# A nanobody against a Gemmatimonadota carrier domain

The nanobody covered a mostly helical face of a carrier domain-containing protein from a Gemmatimonadota bacterium. Leucine, isoleucine and valine side chains formed the middle of this surface. A tryptophan, an aspartate and a serine lay at one edge, and a charged group of glutamate, lysine and arginine lay at another.

Target sequence: MSDIFEKLIPIFRNVFDDDELIINETTNAEDIDEWDSLAHIRLVISIEKVFELRFTTDEISNLANVGDMAKLIMKKQTSG

Starting nanobody: QVQLQESGGGLVQAGGSLRLSCAASGSTSILLLMGWYRQAPGKEREFVAGILYGGMTNYADSVKGRFTISRDNDTVYLQMNSLKPEDTAVYYCAAIDEDGLRDENLFQYWGQGTQVTVSS

In silico complex, binder last:
């Protein structure tokens, strides 16, 4: 879990172009103004590349916060 | 194979409203993101609004508070209120499915466009 979170931090900082961005398990689109539909897609693409995973449309649309992203990543790593 | 067809464009006075519609057909999978771009004469095509399958939206700063994107299955709408002459452009519907997500092209399907003209 902490290894996943450590990899998520630079992904978020790159997508939002903010080297000082702070995220935690409850961070969501309401906490980051620039986190809109387009940014959400860019995050997912970056996560898929970094973790060598693939998400479905339902999974992408149901990610409510960073904690949900980390849990989904961990689930897919242990399943495959 | 996915085809996008825009409608609802036209001529309107400044301060007026228009509602654009875009119907998608031929999709074999859920369209993950649908949205609108516009291109004014002599300018580059610019993003206007987008909406994810789950309902998350995104707006260009120039249209926030005036435009509202909404979605009903494979049809996307753009409600344009308080229109300004600067909104004059051809408006293009765009979409991506989950396969397009992995092809490094964000939007892979485009409509032919509908003209919106806002007179002063």
């Amino acid at each position: 879990m902490s290894d996943i979170f450590e990899k998520l931090i630079p992904i978020f900082r790159n997508v939002f172009d903010d080297d000082e961005l702070i995220i935690n398990e409850t961070t969501n689109a309401e906490d980051i103004d620039e986190w809109d539909s387009l940014a959400h897609i860019r995050l997912v693409i970056s996560i898929e590349k970094v973790f060598e995973l693939r998400f479905t449309t339902d999974e992408i649309s149901n990610l409510a916060n960073v904690g949900d992203m980390a849990k989904l990543i961990m689930k897919k790593q242990t399943s495959g | 194979q996915v085809q996008l067809q825009e409608s609802g464009g036209g001529l309107v006075q400044a301060g007026g409203s228009l509602r654009l519609s875009c119907a998608a057909s031929g999709s074999t999978s859920i369209l993950l993101l649908m949205g609108w771009y516009r291109q004014a004469p002599g300018k580059e095509r610019e993003f206007v609004a987008g909406i994810l399958y789950g309902g998350m939206t995104n707006y260009a700063d120039s249209v926030k508070g005036r435009f509202t994107i909404s979605r009903d299955n494979d049809t996307v709408y753009l409600q344009m209120n308080s229109l300004k002459p600067e909104d004059t452009a051809v408006y293009y519907c765009a979409a991506i499915d989950e396969d397009g997500l992995r092809d490094e092209n964000l939007f892979q399907y485009w409509g032919q466009g509908t003209q919106v003209t806002v007179s002063s």

Every structure and every effect on binding described here was computed, and none was measured. Residues are numbered sequentially along each chain, without an antibody numbering scheme.

In the starting model, the binder's CDR1 loop lay against target Ile41, Thr57 and Ile60. CDR2 covered target Asp36, Ser37 and His40, while CDR3 reached target Ile45, Glu48 and Arg54. Each mutant was made from the incumbent, the best design up to that point, and compared with it.

## Mutant 1

Together, Ile30 to Gly, Asn58 to Ser and Arg102 to His were expected to enhance affinity. In CDR1, position 30 exchanged packing against target Thr57 for a backbone hydrogen bond. In CDR2, Asn58 had only rested against target Asp36, whereas serine hydrogen-bonded to it and, through its backbone, to target Ser37.

In CDR3, His102 gave up arginine's salt bridge to target Glu48 and its bond to the target Phe55 backbone. It packed against target Glu48 and hydrogen-bonded to target Arg54, possibly relieving repulsion between the two arginines. Binder Phe47 also met target Leu38. No single mutation could be credited, and all three were carried forward.

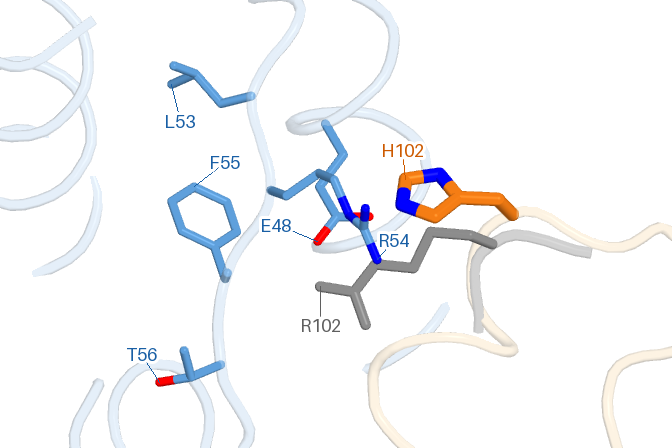
Arg102 to His, with the old side chain in gray, the new one in orange and target residues, including Glu48, Arg54 and Phe55, in blue. Here and below, any dashes link polar atoms that lie close in one sampled model; the text counts only contacts that most of the models share.

## Mutant 2

Leu33 to Thr, in CDR1, was expected to reduce affinity sharply. Leucine had only grazed target Ser37, Leu38 and Ile41, yet the mutant could not be placed reliably on the target. Such light contacts did not explain the loss, although leucine may have supported the surrounding binder loops. The incumbent stood.

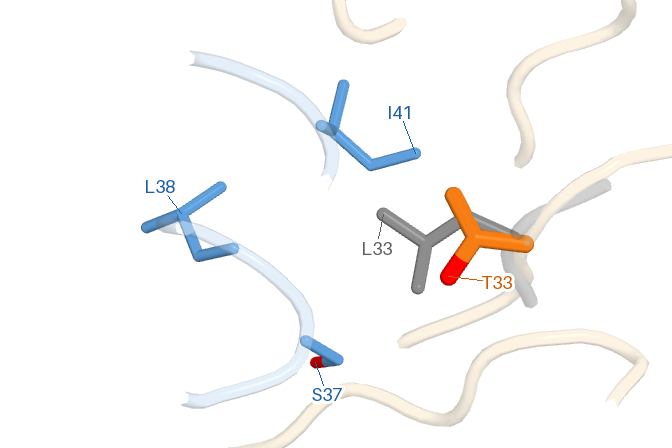
Leu33 to Thr beside target Ser37, Leu38 and Ile41.

## Mutant 3

The CDR3 mutation Glu98 to Arg was expected to enhance affinity and was kept. Glutamate had touched target Thr56 and hydrogen-bonded to target Thr57. Arginine instead formed a salt bridge with target Glu48 and bonded to the target Phe55 backbone, as binder Arg102 once had. Binder Leu33 and Phe107 gained contacts, while Gly30 and Tyr53 lost theirs. The new pairing apparently outweighed the cost of lying against the positive target Arg54.

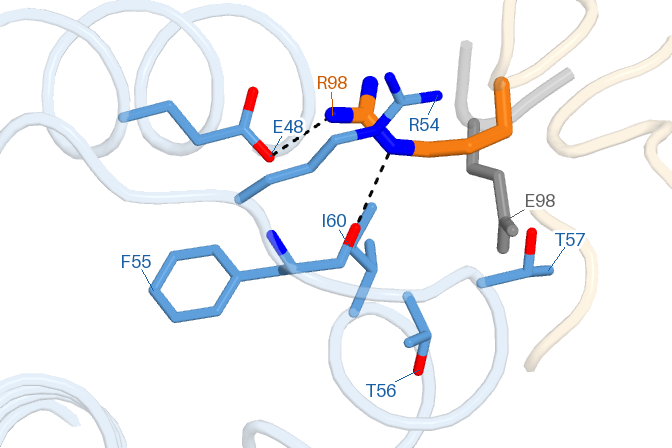
Glu98 to Arg among target Glu48, Arg54, Phe55 and Thr57.

## Mutant 4

With Asp103 to Ile, in CDR3, affinity was expected to stay about the same. Aspartate's salt bridge to target Lys49 disappeared, and isoleucine found no lasting partner. Binder Tyr53 regained target Thr57, while binder Leu33 and Phe107 lost their packing. The salt bridge seemed dispensable, but the mutation was not adopted.

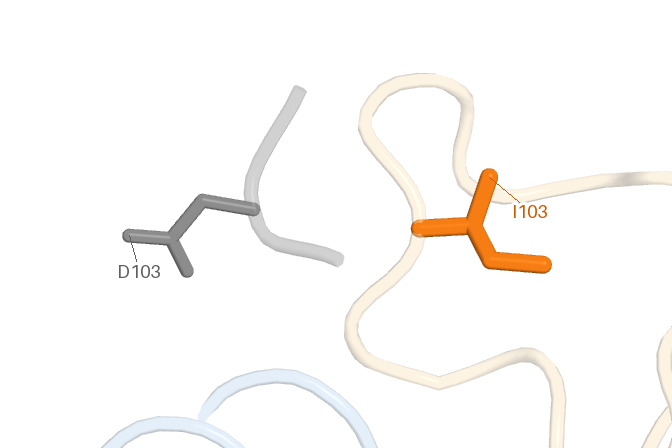
Asp103 to Ile, with the old binder overlaid on the new pose and no target residue near enough to draw.

## Mutant 5

Combining Met56 to Asn, Arg98 to Lys and Asp99 to Tyr was expected to reduce affinity greatly. In CDR2, methionine had spanned target Trp35, Asp36, Ser37 and His40, whereas asparagine hardly reached Ser37. Binder Lys98 kept the bond to the target Phe55 backbone but missed target Glu48, and Tyr99 forfeited aspartate's salt bridge to target Arg54. Any of these losses could have mattered, and the set was discarded.

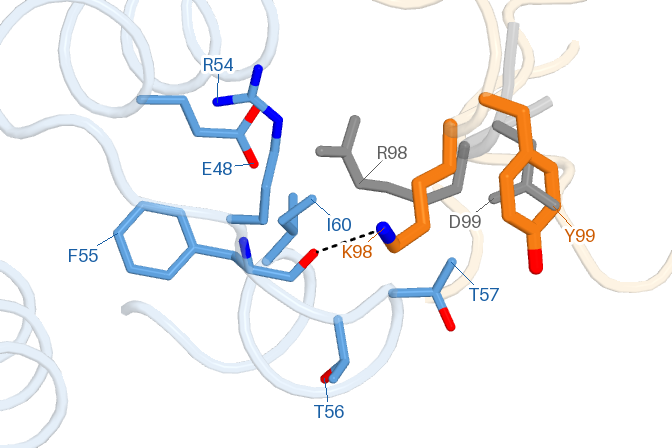
Arg98 to Lys and Asp99 to Tyr near target Glu48, Arg54 and Phe55.

## Mutant 6

Met56 to Tyr was expected to reduce affinity. The ring kept contact with target Trp35, Ser37 and His40, added target Ala29 and hydrogen-bonded to the target Leu63 backbone. However, it left target Asp36, and binder Leu101 came off target Ile41. Flexible methionine may have fitted this edge better than a rigid ring, and it was retained.

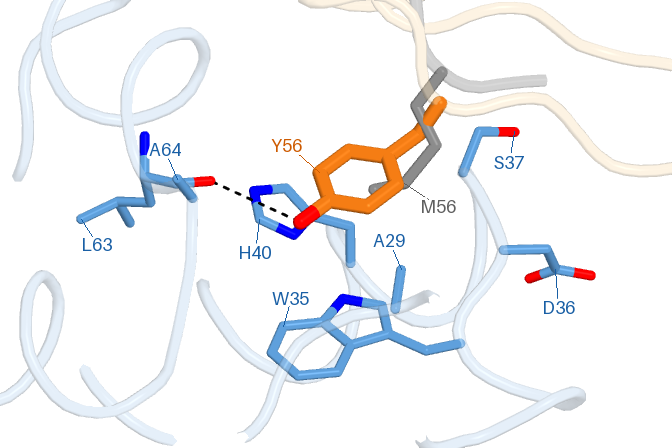
Met56 to Tyr with target Ala29, Trp35, Asp36, His40 and Leu63.

## Mutant 7

Changing Arg98 to Leu was expected to reduce affinity, so arginine stayed. Leucine lay against target Thr56 and Thr57 but had no polar group to offer target Glu48 or the Phe55 backbone. The neighboring binder Asp99 also lost its salt bridge to target Arg54. Nonpolar packing appeared to be a poor substitute at this charged edge.

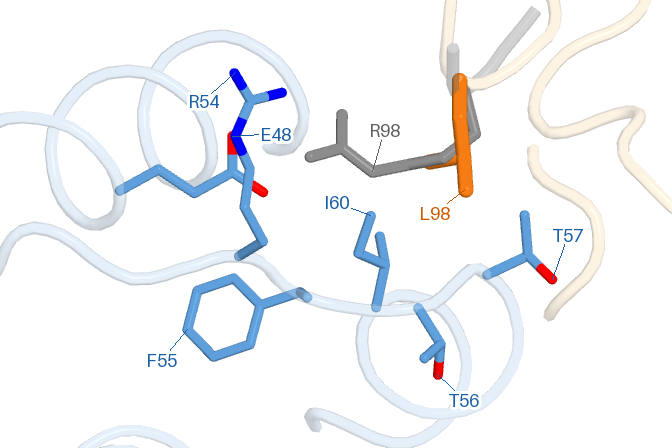
Arg98 to Leu near target Glu48, Arg54, Thr56 and Thr57.

## Mutant 8

In CDR1, Leu32 to Trp was expected to reduce affinity. Tryptophan preserved leucine's contacts with target Ile41, Thr57 and Ile60, reached target Val44 and added a hydrogen bond to target Thr57. These gains did not account for the outcome, though binder Leu101 lost target Ile41, which hinted at crowding in the hydrophobic center. Leucine remained.

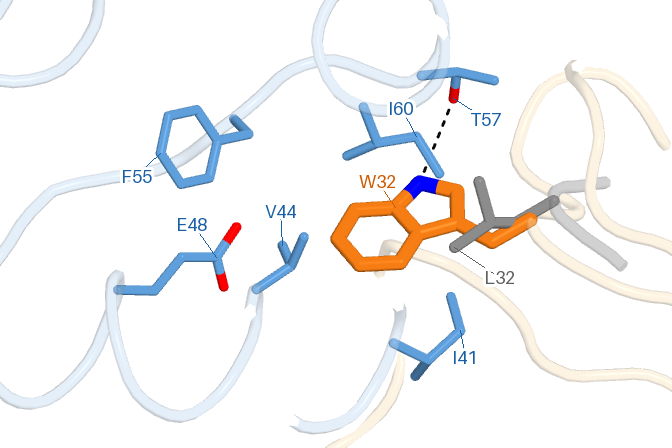
Leu32 to Trp against target Ile41, Val44, Thr57 and Ile60.

## Mutant 9

Asp103 to Ser was expected to enhance affinity and entered the incumbent. Like isoleucine earlier, serine gave up the salt bridge to target Lys49 and made no stable contact itself. This time, binder His102 settled against target Ile45 and Lys49 and hydrogen-bonded to target Glu48. Since isoleucine had also removed the charge, the benefit probably came from a small polar residue letting CDR3 reposition its neighbor.

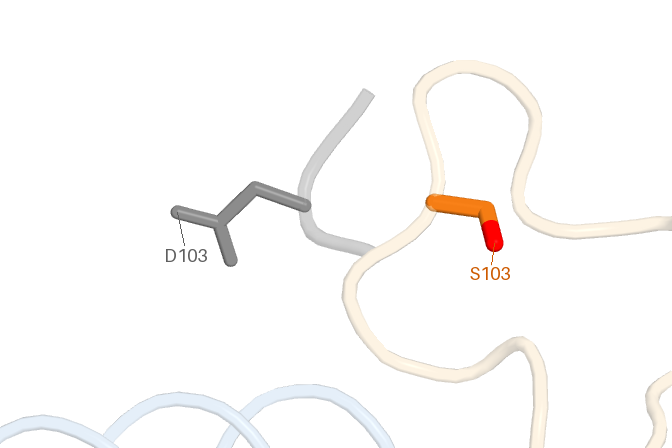
Asp103 to Ser, with the old binder superimposed on the new pose and the target too distant to draw.

## Mutant 10

A mutant carrying Tyr53 to Phe, Gly54 to Asp and Ile96 to Val was expected to reduce affinity steeply and was dropped. In CDR2, Phe53 packed against target Thr57 and Ser61, where tyrosine had only skimmed Ser61, and position 54 remained marginal. In CDR3, Val96 lost isoleucine's faint contact with target Leu38 and Ile41. Binder Ser58 also lost hydrogen bonds to target Ser37, suggesting a disturbance beyond the mutated sites.

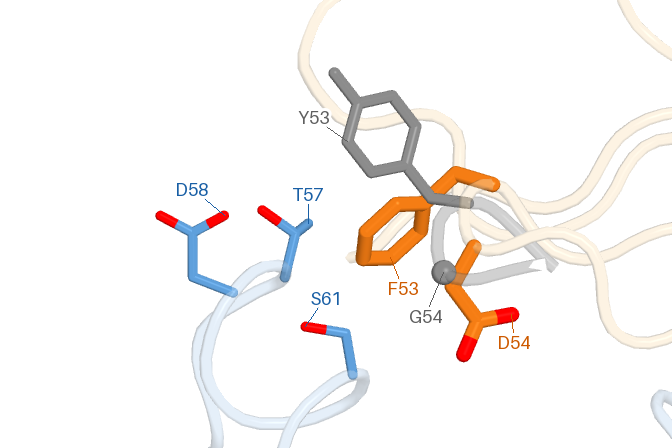
Tyr53 to Phe and Gly54 to Asp beside target Thr57, Asp58 and Ser61.

## Mutant 11

Leu33 to Ile, Ser58 to Gly and Arg98 to Lys were jointly expected to reduce affinity. Binder Ile33 extended its packing from target Ser37 to Leu38 and Ile41. Glycine, however, kept only a backbone bond from serine's network with target Asp36, Ser37 and Leu38, and lysine again failed to pair with target Glu48. The polar losses plausibly outweighed the added packing, and none of the mutations was kept.

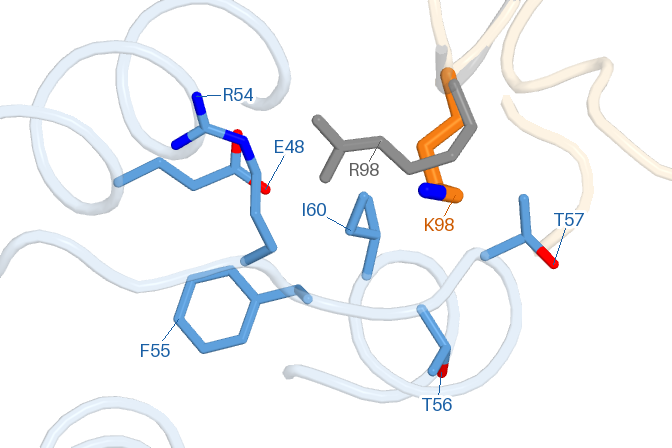
Arg98 to Lys with target Glu48, Phe55, Thr56 and Thr57.

## Mutant 12

On its own, Ser58 to Ile was expected to reduce affinity severely. Isoleucine touched target Asp36 and Leu38 but made none of serine's hydrogen bonds, including those to the target Ser37 and Leu38 backbone. These residues begin a helix, where exposed backbone groups suit a small hydroxyl partner, which probably explained the loss. Serine stayed.

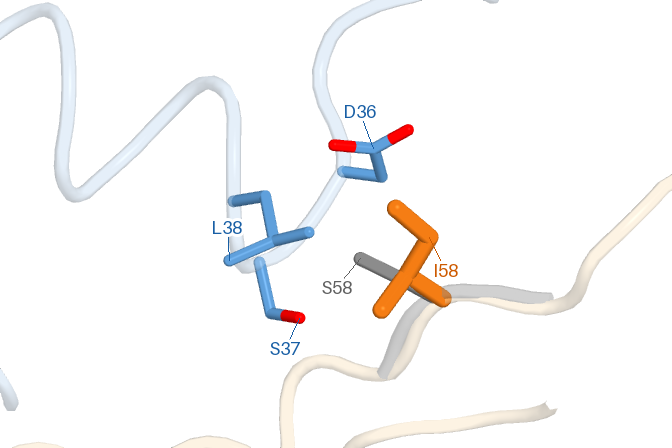
Ser58 to Ile at target Asp36, Ser37 and Leu38.

## Mutant 13

Tyr53 to Phe was expected to leave affinity essentially unchanged and was not carried forward. Either ring merely brushed target Ser61, so the hydroxyl seemed to contribute little. This pointed to Gly54 to Asp, Ile96 to Val or the combination of mutations as the source of the loss in mutant 10.

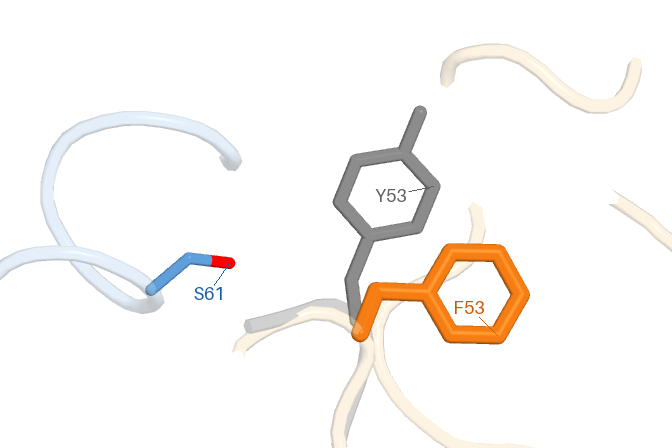
Tyr53 to Phe next to target Ser61.

## Mutant 14

Introducing Leu33 to Arg, Thr57 to Arg and Arg98 to Phe into the binder was expected to reduce affinity drastically. In the incumbent, binder Leu33 and Thr57 had both engaged target Ser37, and Arg98 had paired with target Glu48. The mutant yielded no trustworthy arrangement on the target, so new contacts could not be read or the loss apportioned. The incumbent was unchanged.

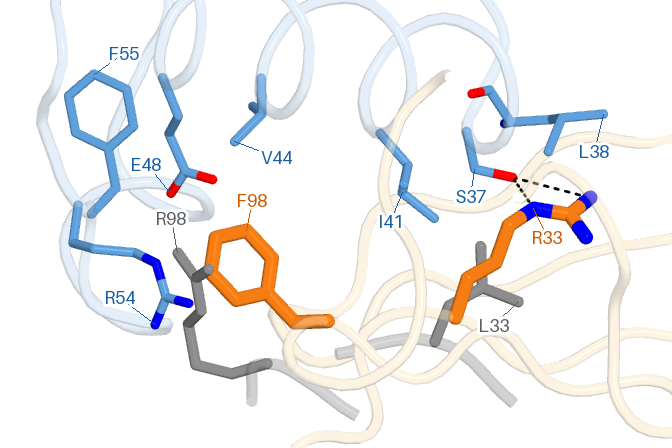
Arg98 to Phe and Leu33 to Arg with target Ser37, Ile41, Glu48 and Arg54.

## Mutant 15

The binder mutations Met56 to Ser, Thr57 to Gln and Ile96 to Lys were expected to reduce affinity as a set and were rejected. Ser56 bonded to the target Ser37 backbone but lost methionine's reach to target Trp35, Asp36 and His40. Binder Gln57 preserved the backbone-to-backbone bond with target Ser37, and Lys96 scarcely met target Ile41. Binder Ser58 also lost bonds to target Ser37, so a looser CDR2 was one possible cause.

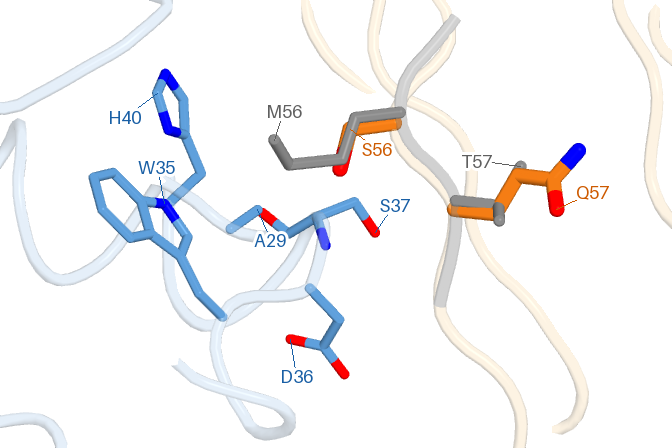
Binder Met56 to Ser and Thr57 to Gln near target Trp35, Asp36, Ser37 and His40.

## Mutant 16

Leu106 to Ile, in CDR3, was expected to reduce affinity sharply. Leucine had rested on target Ile41, whereas its isomer made no persistent contact. Binder Leu33 came away from target Ser37, and binder Ser58 lost hydrogen bonds there. Branching closer to the backbone may have altered how the whole nanobody sat. Leucine was kept.

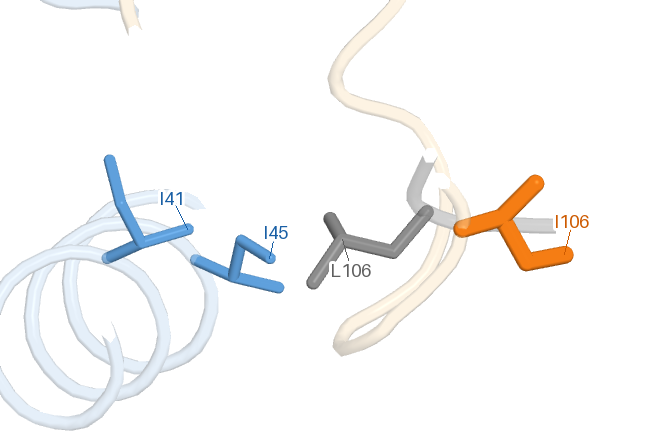
Leu106 to Ile beside target Ile41 and Ile45.

## Mutant 17

Ser58 to Met was expected to reduce affinity by a wide margin and was set aside. Like isoleucine, methionine replaced serine's hydrogen bonds with packing against target Asp36 and Leu38. Because a flexible, unbranched chain also fared badly, added bulk or the missing hydroxyl seemed a likelier cause than branching.

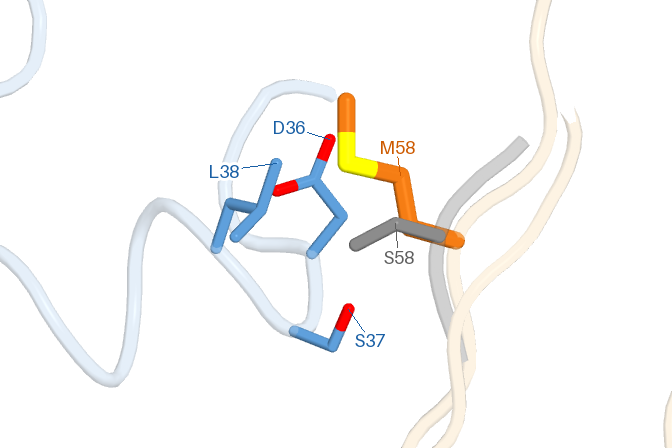
Ser58 to Met against target Asp36, Ser37 and Leu38.

## Mutant 18

In CDR2, Gly50 to Tyr was expected to reduce affinity. Glycine had lain just within reach of target Ser37. Tyrosine packed against target Leu38, but binder Phe47 lost that same partner and binder Leu33 lost target Ser37. Although binder Tyr53 gained target Thr57 and Asp58, the new ring appeared to displace useful packing. The incumbent held.

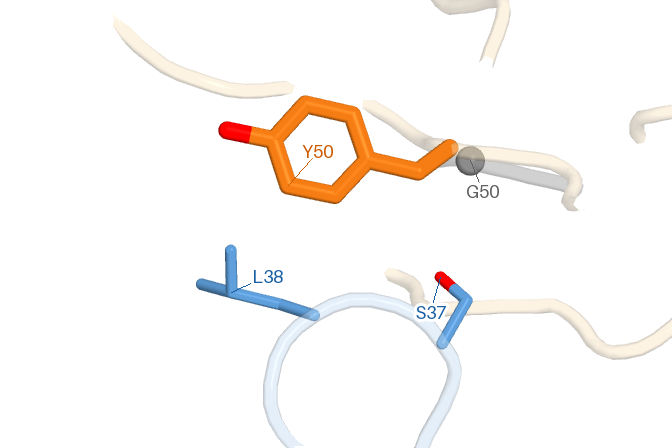
Gly50 to Tyr near target Ser37 and Leu38.

## Mutant 19

Arg98 to Glu, a return to the starting residue, was expected to reduce affinity. Glutamate recovered its hydrogen bonds to target Thr57 but surrendered the links to target Glu48 and the Phe55 backbone. Binder Leu33 and Leu106 also lost their packing. The result agreed with mutant 3 and suggested that pairing with target Glu48 was the more valuable role. Arginine remained.

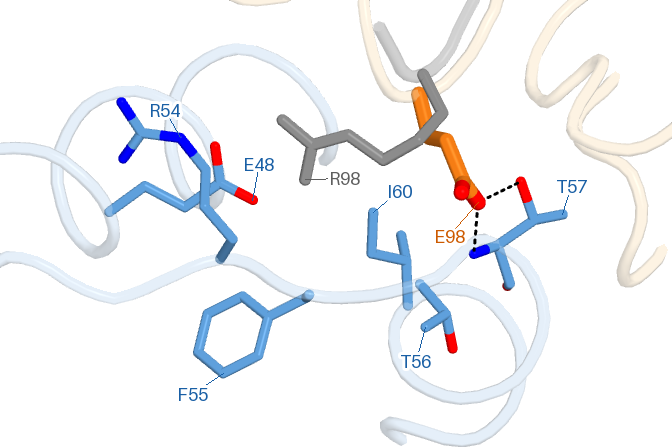
Arg98 to Glu among target Glu48, Arg54, Phe55 and Thr57.

## The final incumbent

Mutant 9 was the best design overall, carrying Ile30 to Gly, Asn58 to Ser, Glu98 to Arg, Arg102 to His and Asp103 to Ser. Together these were expected to enhance affinity greatly over the start, although the interface was modelled with only moderate confidence.

Final nanobody: QVQLQESGGGLVQAGGSLRLSCAASGSTSGLLLMGWYRQAPGKEREFVAGILYGGMTSYADSVKGRFTISRDNDTVYLQMNSLKPEDTAVYYCAAIDRDGLHSENLFQYWGQGTQVTVSS

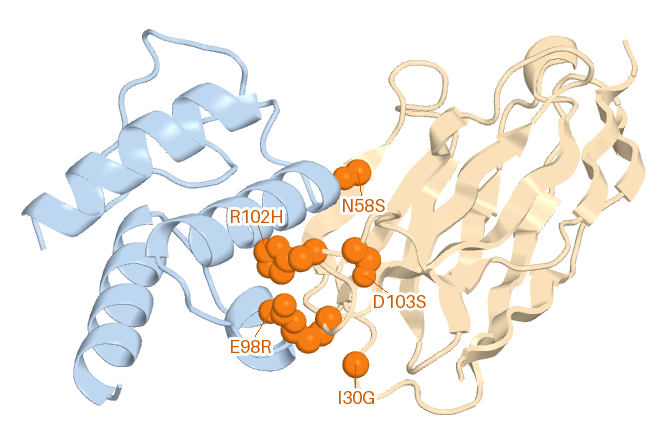
The final complex, with the target in pale blue, the binder in pale orange and side chains that differ from the start as orange spheres.

## What the predictions favored

Around target Asp36, Ser37 and Leu38, the predictions favored a small hydrogen-bonding serine at binder position 58. Beside it, binder residue 57 supplied a backbone bond, and flexible Met56 stretched across to target Trp35 and His40.

Over the hydrophobic center, they favored medium-sized aliphatic side chains, with leucine preferred to the alternatives tried singly at binder positions 32, 33 and 106. Binder Leu101 covered target Ile45, and binder Phe47 and Phe107 lay against target Leu38.

At the charged edge, they favored arginine at binder position 98, able to reach both target Glu48 and the Phe55 backbone. Binder Asp99 paired with target Arg54, and a small polar residue at binder position 103 seemed to help His102 engage.

The changes to avoid, on these predictions, were hydrophobic side chains at binder position 58, large rings at 32, 50 and 56, beta-branched replacements such as Thr33 and Ile106, and nonpolar or acidic residues at 98. Extra contacts were not enough to improve predicted affinity when they came at the expense of the existing fit.